Q: What is the starting design, and how does it sit? The target is an ArnR1-like winged helix-turn-helix domain-containing protein from Methanosarcinaceae, and the binder is a nanobody.

Target: MKPFQKRSRLEIIRDILKVIRESNNSISPTKLQRFSNLSFQMFEEYVKDLEKKGLIEAKPYKEKRKIYSLTDKGRTFLDKYQDFVNFLADFGL

Starting nanobody: EVQLVESGGGLVQAGGSLRLSCAASGRLNDNMEVGWFRQAPGKERTFVARIILIHDYTYYADSVKGRFTISRDNAKNTVYLQMNSLKPEDTAIYYCAAEEVGPDDDDYRYWGQGTQVTVSS

This is the structural model for those sequences.
Amino acid sequence: MKPFQKRSRLEIIRDILKVIRESNNSISPTKLQRFSNLSFQMFEEYVKDLEKKGLIEAKPYKEKRKIYSLTDKGRTFLDKYQDFVNFLADFGL
Amino acid sequence: EVQLVESGGGLVQAGGSLRLSCAASGRLNDNMEVGWFRQAPGKERTFVARIILIHDYTYYADSVKGRFTISRDNAKNTVYLQMNSLKPEDTAIYYCAAEEVGPDDDDYRYWGQGTQVTVSS
Repeated sequence: MKPFQKRSRLEIIRDILKVIRESNNSISPTKLQRFSNLSFQMFEEYVKDLEKKGLIEAKPYKEKRKIYSLTDKGRTFLDKYQDFVNFLADFGL
Repeated sequence: EVQLVESGGGLVQAGGSLRLSCAASGRLNDNMEVGWFRQAPGKERTFVARIILIHDYTYYADSVKGRFTISRDNAKNTVYLQMNSLKPEDTAIYYCAAEEVGPDDDDYRYWGQGTQVTVSS
């Protein structure tokens, strides 16, 4: 962790969605928190909001466990975000 | 399957530096994290540093912050631990380990055999 660098809200959302995609769309809450570099409180707040907005969904996995997956809306957000980042890069931003 | 081989250990005087390497023989993909752990004689293995390959964020145990740096070289499929300002209490066998992102919460799946670091006063 870089001790003095904070991500914007959109960067955090991008990171969460990217981690889920790279997990072949199936990741435990514990690994999602760890790979997204979030405190437990921030993780809970972000995933609750992303579920409410329909970007991710929780699915049952094995007995009494769950995993997170991207919805179609979540995949679309991530694709468009990456297109925007690439666009900015074309201008040296 | 991924095999990990640590190298770069040795004997060094306090205040000195060493760089450990963790070379992977299989794919070390962006969907993994790589960590360094150490085990002093008669003690449990403890976390030292990790790097999350999907975004290159790094994490350090408090005892090594400011002195150790974890990094990677994608072209060489290798992760490094740069250890500066070494102290006798850093003496341990250093292990490289890797874990995949996924639905299961198992411990690190892949481990190297370790490389000895000895820091003399």

A: The binder's CDR1 and CDR2 lie against target helix residues including E22, R34 and F35, and loop residue N37. Its CDR3 reaches across target K31 and S28 to Y61 and K62. Numbering is sequential along each chain, not an antibody scheme. All structures and outcomes here are computed, not measured.

Q: What does E33K/E99Y do?

A: Predicted affinity decreases sharply, and the binder's placement becomes uncertain. Binder E33 in CDR1 and E99 in CDR3 form salt bridges with target R34 and K31, respectively. Removing both acids and adding a lysine plausibly suits this positive patch poorly.

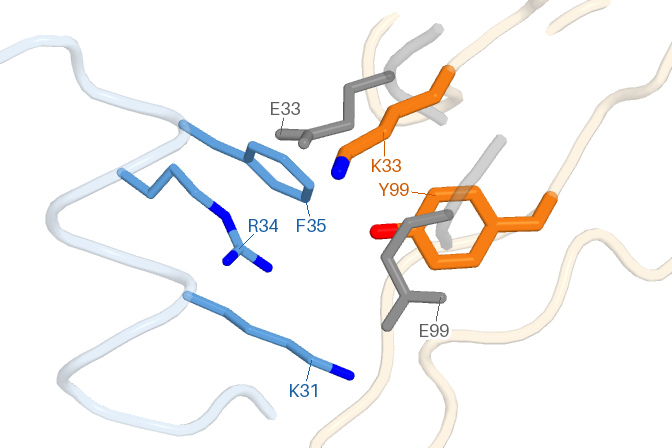
E33K/E99Y near target K31, R34 and F35, with old side chains gray, new ones orange and target residues blue. Here and below, any dashes link polar atoms that lie close in one sampled model; the text counts only contacts that most of the models share.

Q: And H55Y/G102A/D104L?

A: This mutant ranks far lower, with no reliable pose. In the starting binder, H55 grazes target F35, G102 hydrogen-bonds to target S28 backbone to backbone, and D104 engages target Y61 and K62. Leucine cannot keep that aspartate's polar bonds, but the blame cannot be apportioned.

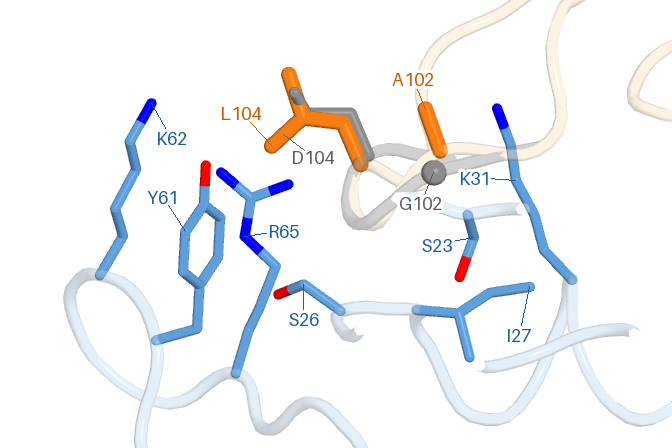
G102A and D104L near target S26, I27, Y61 and K62.

Q: What about E33L alone?

A: It is predicted to strengthen binding greatly, and becomes the best design so far. Leucine gives up the salt bridge to target R34 but still packs against F35, probably a better match for that aromatic ring. Binder E99 shifts from target K31 to R34 and F35, while binder D106 pairs with K31, so both positive residues still have partners.

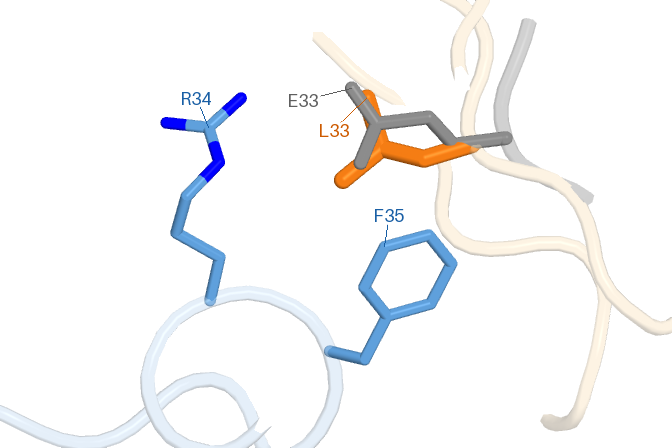
E33L beside target R34 and F35.

Q: Next door in CDR1, what does M32Y do?

A: It is predicted to be harmless but no help, and is not kept. Either side chain only brushes target F35, so the ring seems to add little.

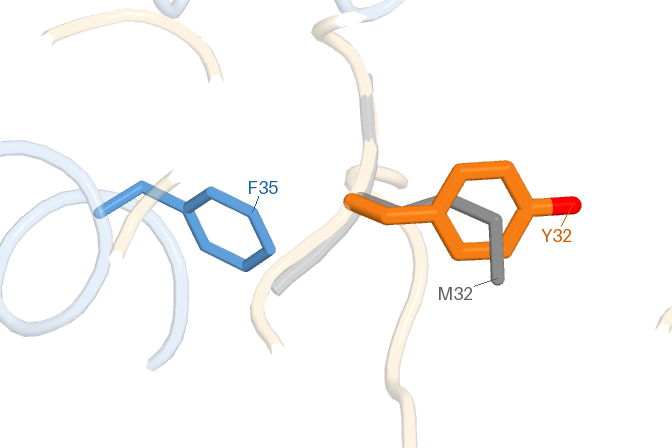
M32Y beside target F35.

Q: How does I52W/G102S/D104E fare?

A: It ranks far below the E33L design, and its pose is unresolved. Binder I52 in CDR2 normally rests against target F35 and N37, while G102 and D104 hold CDR3 to the target. Every replacement is larger, so crowding is possible, though unproven.

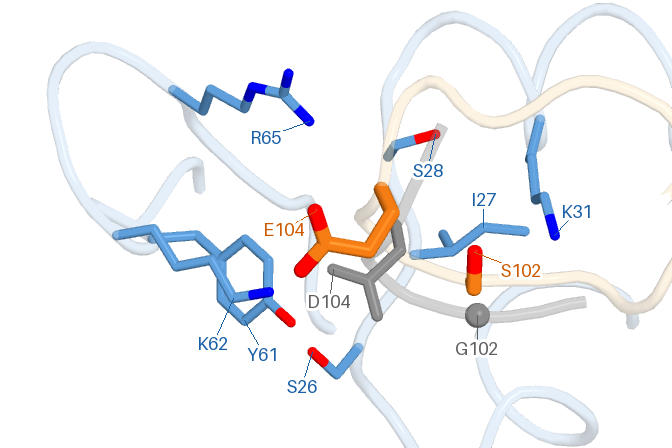
G102S and D104E laid onto the earlier design's pose, near target S28, Y61 and K62.

Q: And I54P/E99M/D104Y?

A: The set is predicted to be very harmful, leaving no trustworthy pose. It removes the acids paired with target R34 and K62, and puts proline where binder I54 packs against target K18, V19 and E22. Lost charge pairing or a distorted CDR2 could be responsible.

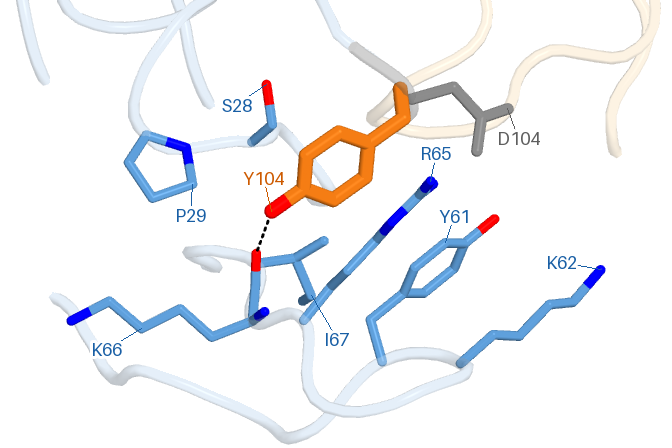
D104Y near target Y61, K62 and R65.

Q: What happens with I54V/Y59R in CDR2?

A: Predicted affinity hardly moves, and neither substitution is kept. The shorter valine retains target K18 but loses V19 and E22. Binder Y59 only skims target N37, and arginine finds no lasting partner. Binder E99 regains its salt bridge to target K31, perhaps compensating.

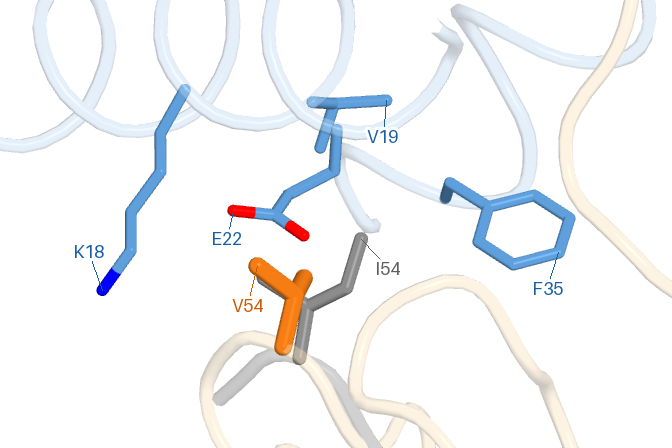
I54V near target K18, V19 and E22.

Q: What about N31D/I54L/H55N?

A: It ranks about level, so the E33L design stays. Binder position 31 remains peripheral, and leucine preserves isoleucine's packing. Binder H55's hydrogen bond to the target F35 backbone gives way to asparagine's faint contact with target D15, while binder T58 gains a backbone hydrogen bond to target N37.

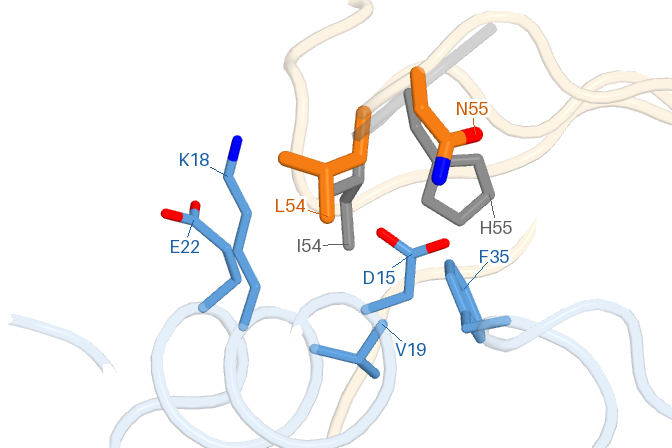
I54L and H55N near target D15, K18, V19, E22 and F35.

Q: What does G102M do by itself?

A: The modelled interaction gets much weaker. Methionine touches target S23, but the backbone hydrogen bond to target S28 disappears. Binder V101 also loses target I27, and binder P103 loses target Y61. The loop probably needs glycine's small size or flexibility, which would fit the alanine and serine mutants too.

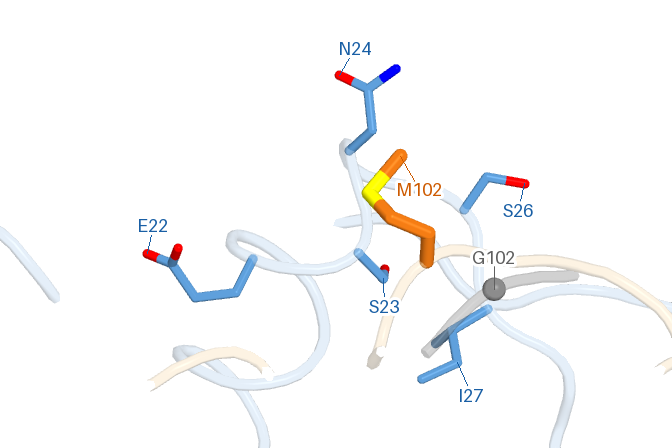
G102M near target S23, S26 and I27.

Q: And L33T/I52Y?

A: This pair is predicted to weaken binding greatly, and no dependable pose emerges. Both original side chains pack on target F35. A smaller, polar threonine and a bulkier tyrosine may spoil that fit, though their effects cannot be separated.

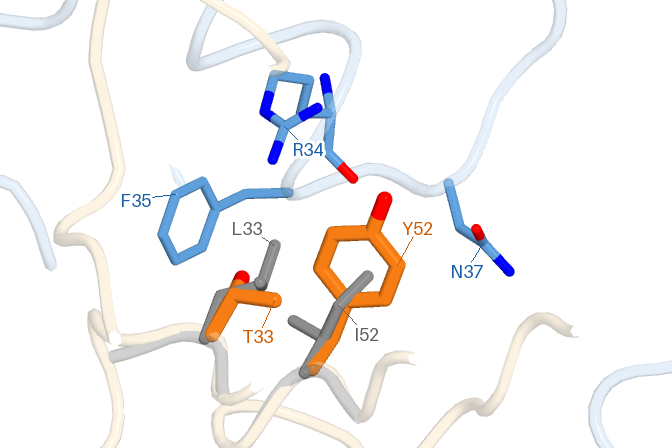
L33T and I52Y laid onto the earlier design's pose, near target R34, F35 and N37.

Q: How does R50V in CDR2 compare?

A: Predicted affinity decreases. Binder R50 sits near the like charge of target R34 but hydrogen-bonds to target N37, whereas valine makes no steady contact. That bond apparently outweighs any repulsion.

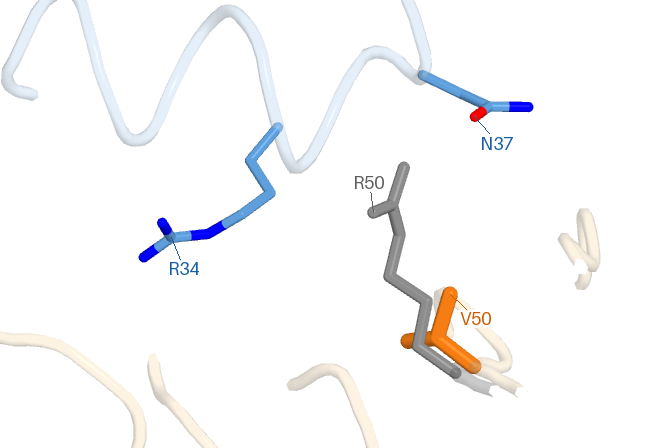
R50V near target R34 and N37.

Q: What about I54L/E99D/E100K?

A: It is predicted to be helpful, and becomes the best design so far. Binder D99 bridges both target K31 and R34, where glutamate paired only with R34, and still packs on F35. Binder K100 keeps the backbone hydrogen bond to target K31, and L54 covers target K18 and V19 but loses E22. The added charge pairing is a plausible cause, though D99 is not tested alone.

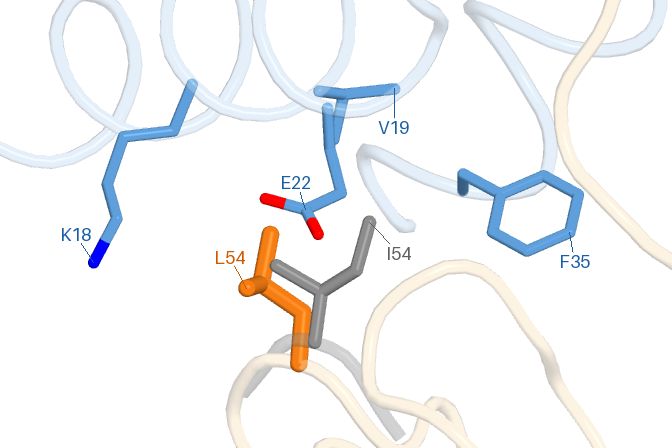
I54L near target K18, V19 and E22.

Q: What does H55N/V101M add to that?

A: The modelled interaction gets stronger, and both substitutions carry forward. In CDR3, methionine keeps valine's contacts with target S23, I27 and F35 and extends to V19 and E22. Binder N55 loses the hydrogen bond to target F35, and binder D105 trades target S28 for a salt bridge with R65. Fuller packing may explain the gain, but neither substitution is isolated.

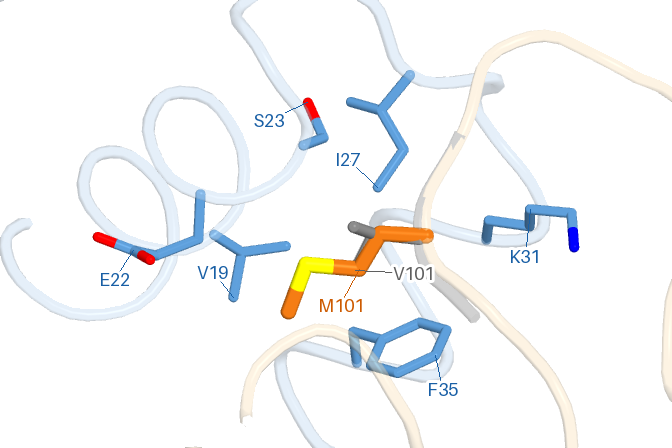
V101M among target V19, E22, S23, I27 and F35.

Q: And D105N?

A: Predicted binding is essentially unchanged, so aspartate stays. Asparagine exchanges the salt bridge with target R65 for a hydrogen bond to target S28, apparently an even trade.

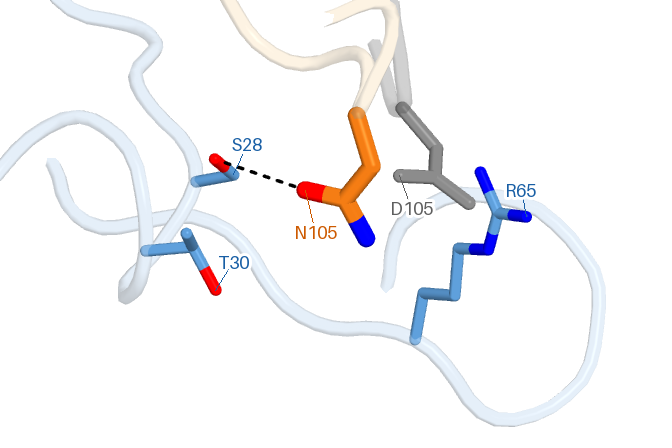
D105N near target S28 and R65.

Q: How does N31I/L53F/M101I do?

A: It ranks much lower than the best design so far. Binder position 31 loses its faint contacts, and position 53 has no steady ones either way. Of methionine's target partners, I101 keeps only S23, and binder T58 loses its bond to target N37. The lost packing is a likely contributor.

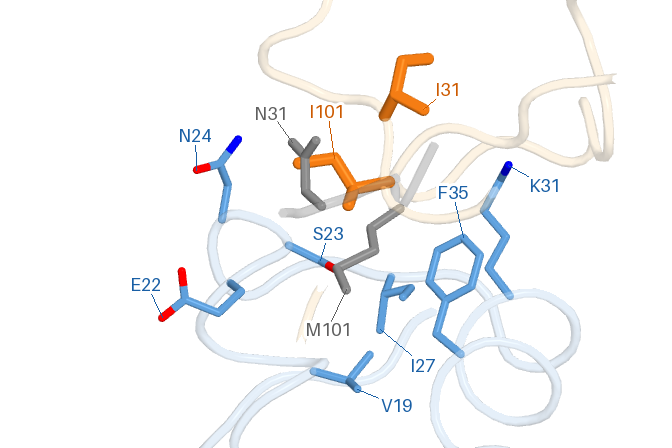
M101I and N31I near target V19, E22, S23, I27 and F35.

Q: What about T58E/Y59H/D99T?

A: It is predicted to weaken binding, and is not kept. Binder E58 loses the backbone hydrogen bond to target N37, and position 59 stays marginal. T99 still packs on target F35 but cannot form salt bridges with K31 and R34. Either loss could matter.

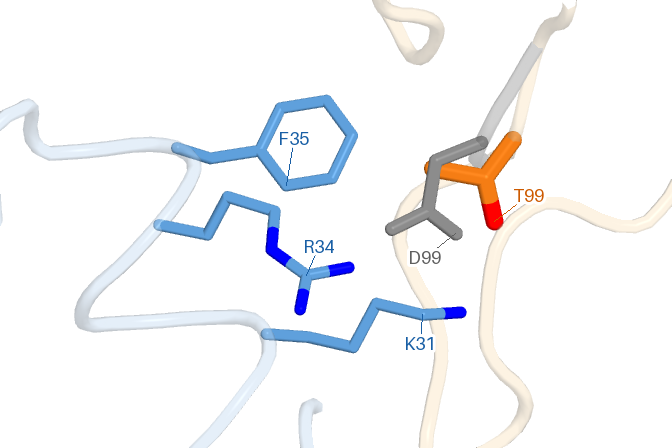
D99T near target K31, R34 and F35.

Q: Which design is best overall?

A: The one carrying E33L/I54L/H55N/E99D/E100K/V101M, which ranks far higher than the start and has a confidently predicted interface.

Final nanobody: EVQLVESGGGLVQAGGSLRLSCAASGRLNDNMLVGWFRQAPGKERTFVARIILLNDYTYYADSVKGRFTISRDNAKNTVYLQMNSLKPEDTAIYYCAADKMGPDDDDYRYWGQGTQVTVSS

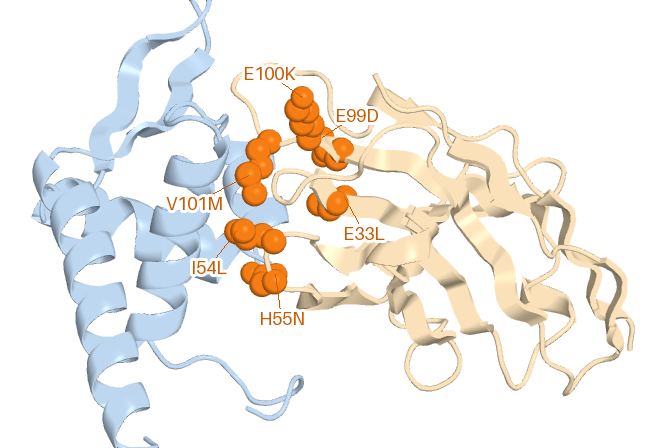
The final complex, with the target pale blue, the binder pale orange and side chains that differ from the start as orange spheres.

Q: What does this target want from a binder?

A: The predictions favor nonpolar side chains around target F35 and the neighboring helix: binder L33, I52 and M101, with an aliphatic residue at 54. They favor acids facing the target's positive residues: binder D99, D106 and D107 around K31 and R34, and D104 at K62 and Y61. Binder G102 pairs with the target S28 backbone, while binder R50 and the T58 backbone hydrogen-bond to target N37.

The clearest things to avoid are a side chain at binder position 102 and the loss of R50. Enlarging I52, replacing D104 or removing the acid at 99 also looks unfavorable, although that evidence comes only from combined substitutions. Binder positions 32 and 105 tolerate the replacements tried, without predicted gain.